# Interface chemistry of a minibinder against human C11orf68

The target is the human UPF0696 protein C11orf68. Its site is largely helical: one helix presents alanines and methionines flanked by acidic residues, and neighbouring helices and loops add polar and aromatic side chains.

Target sequence: EDGFTAEHLAAEAMAADMDPWLVFDARTTPATELDAWLAKYPPSQVTRYGDPGSPNSEPVGWIAVYGQGYSPNSGDVQGLQAAWEALQTSGRPITPGTLRQLAITHHVLSGKWLMHLAPGFKLDHAWAGIARAVVEGQLQVAKVSPRAKEGGRQVICVYTDDFTDRLGVLEADSAIRAAGIKCLLTYKPDVYTYLGIYRANRWHLCPTLYESRFQLGGSARGSRVLDRANNVELT

Starting minibinder, 85 residues: SPEEIREEIEELLEKAEELLEEAEKLFKEGVDPRKAKELLMEVMKLLWEALRLAEKLGNRELLERAYELIRRAWELLLKLRELLK

The two are predicted to dock like this:
């Protein structure tokens, strides 16, 4: 019932990408410093625009942690955009398979598990668990949105390097669950983000590829993962 | 009325295009990329509303105009992201 479209949310996320980030980079910072950093910058207290009394005086777009193995590679985003434009004018059908092939061809393969949590202890505790998993090497990179003026849910994004590698995506889900995360997770490939393809889009594409639900006593780490495109349980 | 909705869509699209052209100019000249970002955020807001109303009205021509402006705006947002990031 909310009138917001995915375009607006994606544009806000893109704007946040352009503001300064608060980063703990395990490639250059000792792991023993992580707990102090987490205490200094809890996501429920870091404000989007540097409100009085917050730990940050300048705008913060994202709070992020980079693991030891993190190697940034956004792929051929410019070529992806050009091919997407050509495809739209070609008259050929646009399907999830089309987007997958564009992503493969242009090496724009990253994706992310998403979780939405209200500001407060639960959010900060979840973020701390994810950040530790990244520094310990079970995950590669994660970010969390700062607190917005209006309040509302914040998002934690846990990245994987290849959405076509189903095993790798499922391993990331398991690592998230091992960090004690019990909320709903959704997985979105970055190709949809770069092309501005949103939930209510003209092609009726579903940018959510997988959905993970915590399940006590279920498979290996207690989650049930659904492939949203094929309506098939993977675990 | 349908006529009132159509006129509202056209006003939103016209304003969005004006702001988009200003943002494109600021980006091309390399002057004040933060202002260009602010304009693009307003552009996306206006285009989202125009799209919502055009879908309600079922007007294909207005939908296509909104989508084209969205495409231009998104392309510039990505370029700004690369510049500012």
């Amino acid at each position: 019932e909310d009138g917001f479209t995915a375009e607006h949310l994606a544009a806000e996320a893109m704007a946040a990408d352009m503001d300064p980030w608060l980063v703990f980079d395990a490639r250059t910072t000792p792991a023993t410093e992580l707990d102090a950093w987490l205490a200094k910058y809890p996501p429920s207290q870091v404000t989007r625009y540097g409100d009085p009394g917050s730990p940050n005086s300048e705008p913060v777009g994202w709070i992020a942690v980079y693991g030891q193995g993190y190697s940034p590679n956004s792929g051929d985003v410019q070529g992806l955009q050009a091919a997407w434009e050509a495809l739209q004018t070609s008259g050929r059908p646009i399907t999830p398979g089309t987007l997958r092939q564009l992503a493969i061809t242009h090496h724009v393969l990253s994706g992310k598990w998403l979780m939405h949590l209200a500001p407060g202890f639960k959010l900060d505790h979840a973020w701390a668990g994810i950040a530790r998993a990244v520094v310990e090497g079970q995950l590669q990179v994660a970010k969390v949105s700062p607190r917005a003026k209006e309040g509302g849910r914040q998002v934690i994004c846990v990245y994987t390097d290849d959405f076509t590698d189903r095993l790798g995506v499922l391993e990331a889900d398991s690592a998230i669950r091992a960090a004690g995360i019990k909320c709903l997770l959704t997985y979105k490939p970055d190709v949809y983000t770069y092309l501005g393809i949103y939930r209510a889009n003209r092609w009726h594409l579903c940018p959510t590829l997988y959905e993970s639900r915590f399940q006590l006593g279920g498979s290996a780490r207690g989650s049930r993962v659904l492939d949203r495109a094929n309506n098939v349980e993977l675990t | 009325s349908p006529e009132e909705i159509r006129e509202e869509i056209e006003e939103l699209l016209e304003k969005a295009e004006e702001l988009l052209e200003e943002a494109e100019k600021l980006f091309k000249e390399g002057v004040d990329p933060r202002k260009a970002k602010e304009l693009l955020m307003e552009v996306m807001k206006l285009l989202w509303e125009a799209l919502r109303l055009a879908e309600k009205l079922g007007n294909r021509e207005l939908l296509e105009r909104a989508y084209e402006l969205i495409r231009r705006a998104w392309e510039l947002l990505l370029k700004l992201r690369e510049l500012l990031k």

All structures and effects on binding described here are computational predictions rather than measurements. Each mutant is built on and compared with the template, the best design up to that point.

The starting binder meets the target through helices 2 and 3. Binder M41, M44, W74 and L77 surround target A11, while binder R34 and K37 form salt bridges with target D19, R81 with target D17, and R71 with target E85.

## The alanine patch and the surface around target E85

The first mutant, M44F/L51I, alters helix 2, where M44 rests on target A11 and L51 grazes target E7. The pair is predicted to leave binding essentially as it is, and the template stays. F44 still covers A11, while I51 makes no lasting contact. The small alanine apparently leaves room for a ring.

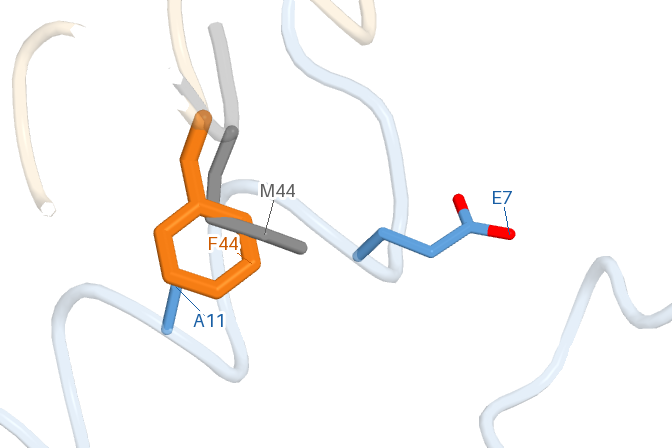
Binder replacement M44F near target E7 and A11, with the old side chain in gray, the new in orange and target residues in blue. Each close-up shows one of several predicted models, with close polar atoms joined by dashes; the description keeps to bonds found in a majority of the models.

M44F/E75R repeats the replacement over target A11 and reverses the charge of E75, a helix 3 residue close to the likewise acidic target E85. The computed result is a gain over the template, and both replacements are carried forward. R75 now forms a salt bridge with E85, while binder R71 loses its own. Relief of charge repulsion is the likely benefit, although E75R is not tested alone.

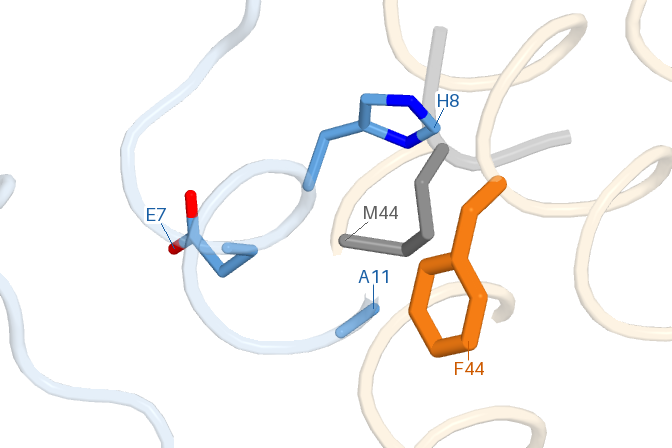
Binder replacement M44F with target E7, H8 and A11.

R75E/E82R restores the acid in place of the arginine paired with target E85 and replaces E82, which has no stable target partner. Predicted binding is impaired, so the template is retained. R82 lies against target Q78 and hydrogen-bonds to target Q81, but E75 engages nothing consistently. The new contacts seem not to offset the return of an acid near E85.

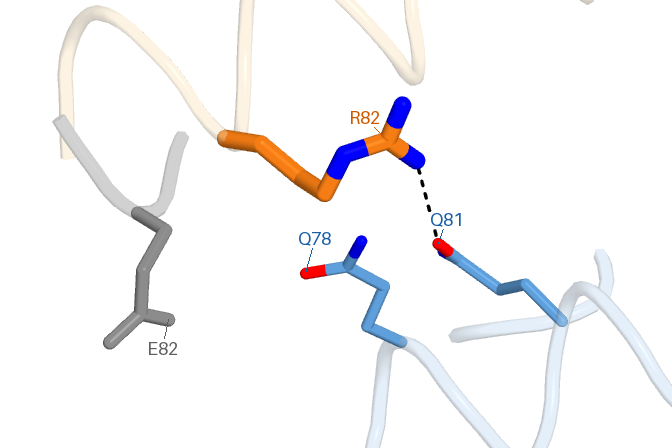
Binder replacement E82R beside target Q78 and Q81.

## The region of target M18 and D19

R34M/F44W/E64Y/L84I spans both contact helices. In the template, R34 and E64 form salt bridges with target D19 and R202 respectively, F44 covers target A11, and L84 touches target M18. The combination produces looser modelled binding and is discarded. W44 extends to target E7 and I84 keeps the M18 contact, but both salt bridges vanish, and binder M41 and W74 lose contact with A11. Lost charge pairing and crowding by the larger indole are both plausible causes.

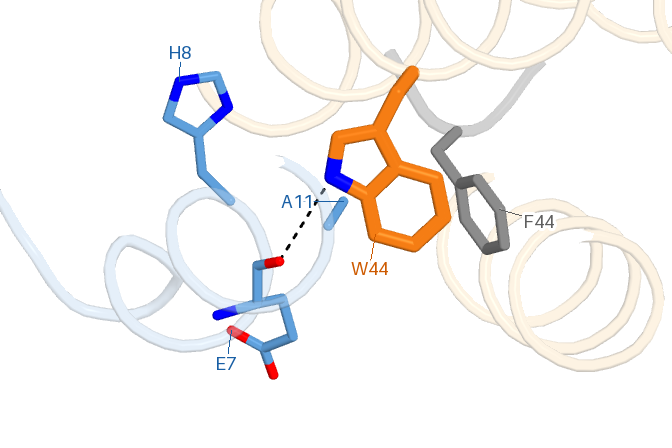
Binder replacement F44W over target E7, H8 and A11.

In K37R/Y67W/R72E/R75Q, the outgoing K37 lies on target A15 and M18 and pairs with D19. Binder Y67 touches target R202, R72 has no regular partner, and R75 pairs with target E85. This form is predicted to perform slightly better than the template and succeeds it. R37 keeps the lysine's contacts, W67 additionally reaches target F4, and E72 remains unengaged. Q75 lies against target Q81 and E85, with a backbone hydrogen bond to Q81. Credit cannot be apportioned, but a neutral polar residue appears sufficient at position 75.

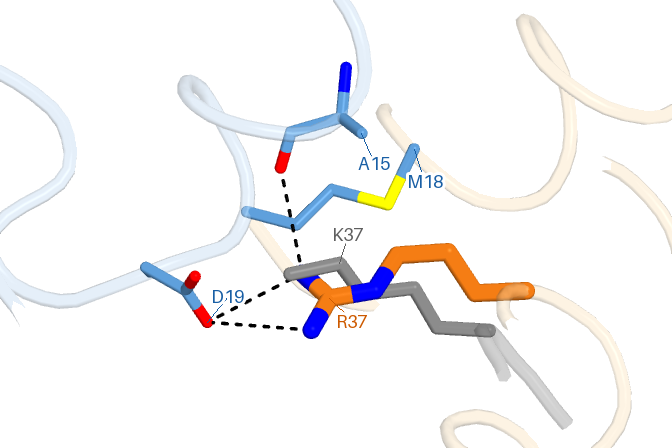
Binder replacement K37R with target A15, M18 and D19.

E72R/L80F changes the unengaged E72 together with L80, which meets target M18 from late in helix 3. The pair greatly weakens predicted binding and is not kept. R72 finds no partner, F80 only brushes M18, and binder L77 and W74 lose contact with target M18 and L195 respectively. A rigid ring at position 80 may fit poorly and disturb nearby packing.

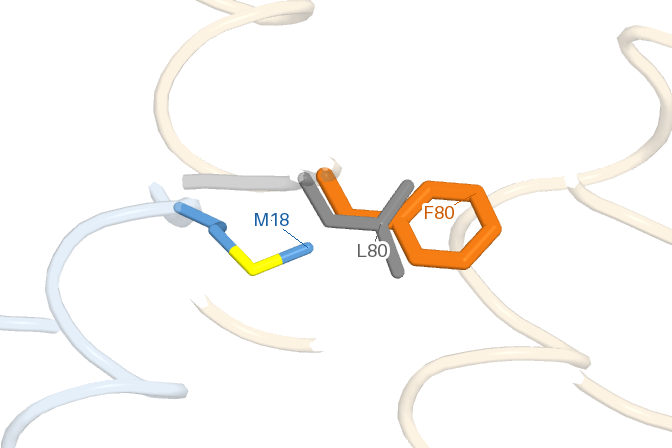
Binder replacement L80F beside target M18.

## The periphery of the interface

E72R/K85W combines the same reversion with replacement of the binder's terminal lysine; neither old residue contacts the target persistently. The modelled result is a loss relative to the template, which stands. W85 merely skims target D17 and W21, and binder W74 loses contact with target A10. The tryptophan probably buries too little surface to be useful.

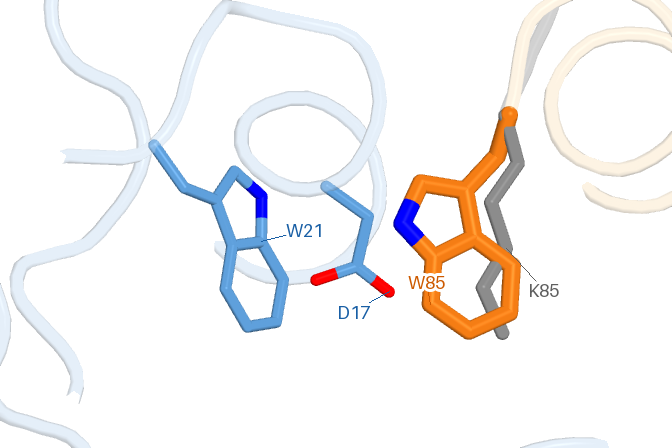
Binder replacement K85W near target D17 and W21.

P33Y/E72R also concerns residues without stable target contacts, P33 lying early in helix 2. Computed binding is improved, and this mutant becomes the template. Neither new side chain engages the target, so the contacts do not explain the gain. The result does suggest that L80F and K85W, rather than the shared E72R, drove the preceding losses.

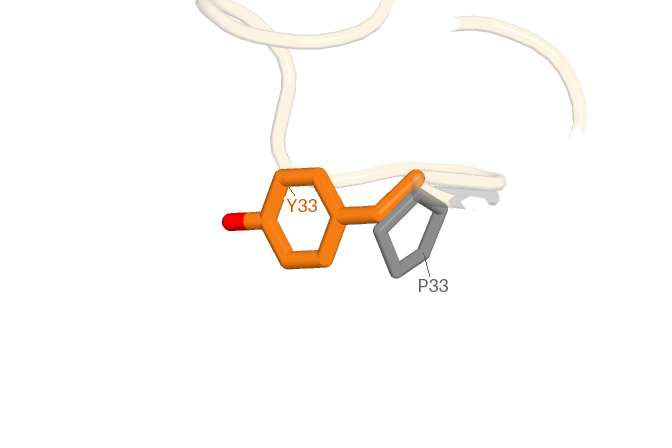
Binder replacement P33Y, with no target residue close enough to be drawn.

L26K/Q75H/K79R involves L26, off the interface in helix 1, Q75, which contacts target Q81 and E85, and K79, at the fringe of Q81. It produces roughly equivalent predicted binding and is not adopted. H75 keeps the backbone hydrogen bond and touches both partners, while K26 and R79 add nothing new. Histidine seems an adequate substitute for glutamine here.

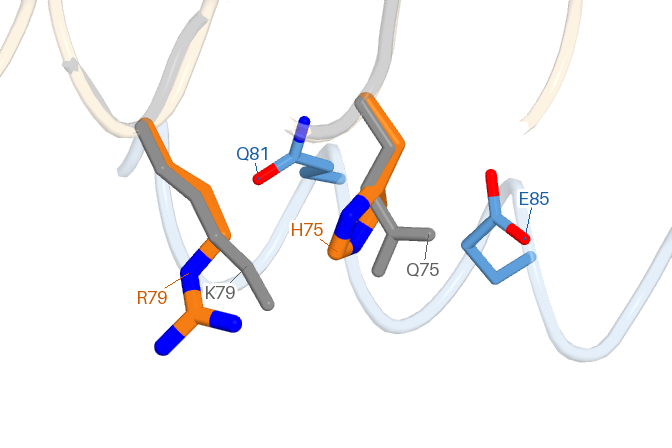
Binder replacements Q75H/K79R with target Q81 and E85.

Y33P/E38M alters helix 2 positions that lack lasting target contacts. This form is expected to perform on a par with the template, which remains in place. P33 and M38 are equally unengaged. Unless M38 compensates for its removal, the tyrosine appears to matter little in itself.

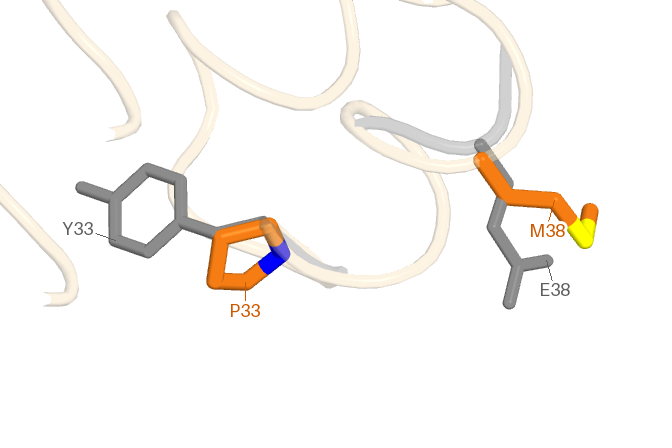
Binder replacements Y33P/E38M, with no target residue near enough to be shown.

## The helix 3 face and the surface around target F4

Y33P/L78M joins the proline reversion to replacement of L78, which nestles among target M14, V77, Q81 and Y194. The pair leaves predicted binding about where it was, and the template is unchanged. M78 retains these partners except V77, suggesting that this partly hydrophobic surface accepts either aliphatic side chain.

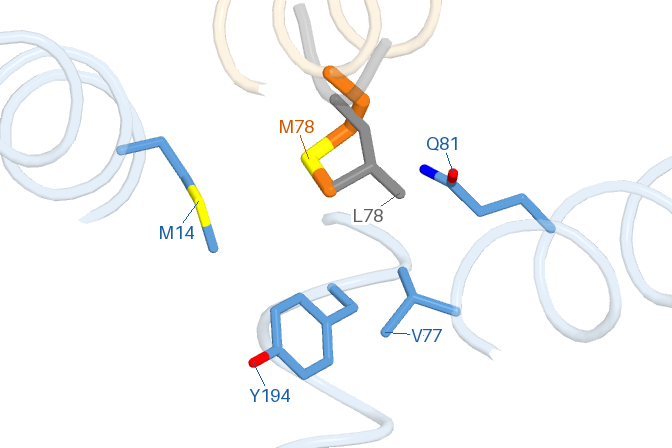
Binder replacement L78M among target M14, V77, Q81 and Y194.

Y33P/R71K couples the reversion with replacement of R71, which pairs with target E85 and lies along target Q88. The computed result is a large loss, and the mutant is dropped. K71 keeps the salt bridge but not the Q88 contact, and binder W74 loses both its hydrogen bond to the target Y194 backbone and its contact with L195. Since Y33P is tolerated in the two preceding mutants, lysine is the likelier cause. Arginine's reach and broad guanidinium group may help seat helix 3 in a way that charge alone cannot.

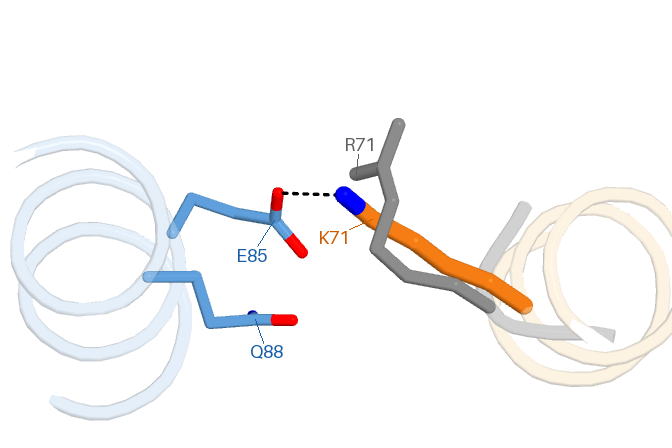
Binder replacement R71K with target E85 and Q88.

In Y33P/L51F, the reversion accompanies replacement of L51, which in this template touches target F4. Modelled binding is severely impaired, and the template is kept. F51 makes no sustained contact, and binder W48 also loses F4. As isoleucine was tolerated here earlier without touching the target, the likely problem is the ring's bulk disturbing its neighbours.

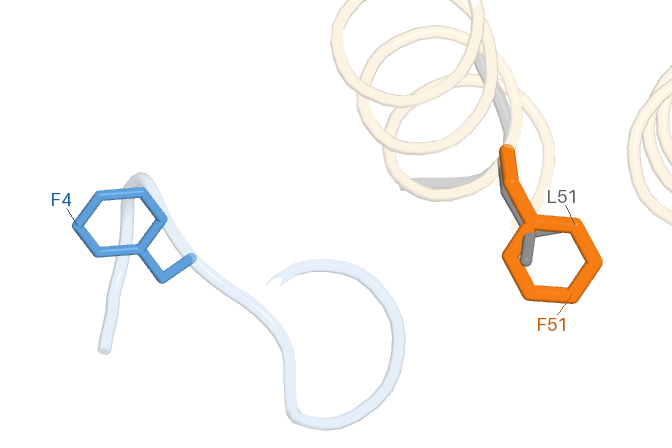
Binder replacement L51F near target F4.

E64D/I70V/L80M lies wholly in helix 3, where E64 pairs with target R202, I70 has no stable target contact, and L80 rests on target M18. Compared with the template, it produces tighter predicted binding and is adopted. D64 gives up the salt bridge, V70 stays off the target, and M80 keeps M18. Binder W48 gains a hydrogen bond to target H8, L77 trades target M18 for A15, and R34 loses its bridge to target D19. Flexible methionine may permit repacking that phenylalanine did not, but no replacement is isolated.

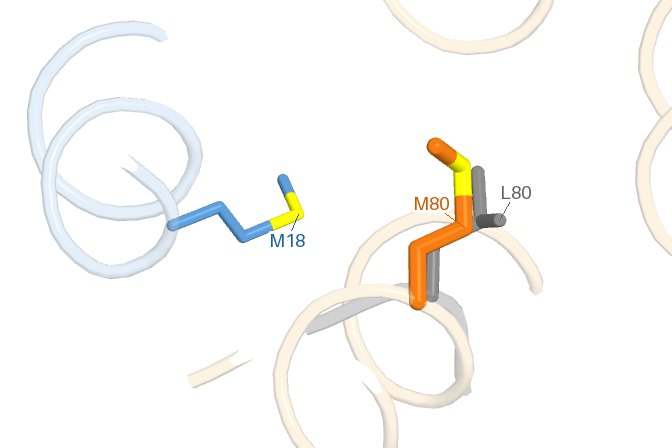
Binder replacement L80M against target M18.

## Requirements of the site

This last mutant is the best design overall, with predicted binding far better than that of the start. It differs from the starting sequence by P33Y/K37R/M44F/E64D/Y67W/I70V/E75Q/L80M.

Final sequence: SPEEIREEIEELLEKAEELLEEAEKLFKEGVDYRKARELLMEVFKLLWEALRLAEKLGNRELLDRAWELVRRAWQLLLKMRELLK

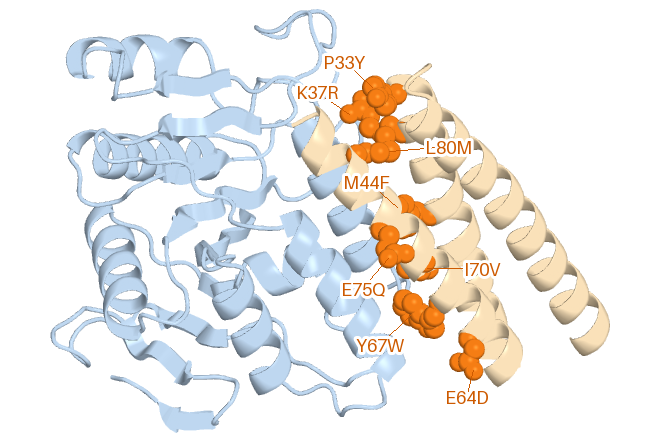
The final complex, with the target in pale blue, the binder in pale orange and side chains that differ from the start as orange spheres.

The predictions favor a hydrophobic centre, with binder M41, F44, W74 and L77 around target A11 and W74 also hydrogen-bonding to the target Y194 backbone. Of these, only position 44 was varied, and it accepts methionine or phenylalanine. Leucine or methionine suits binder positions 78 and 80, while W48, L51 and W67 gather around target F4.

Around this centre, the favored designs place basic residues against the target's acids: R37 at target D19, R81 at target D17, and arginine rather than lysine at position 71, facing target E85. Position 75 accommodates glutamine, histidine or arginine, whereas glutamate appears unfavorable. With the caveat that replacements were always tested in combination, the predictions argue against phenylalanine at binder positions 51 and 80 and, more tentatively, against tryptophan at 44 and 85.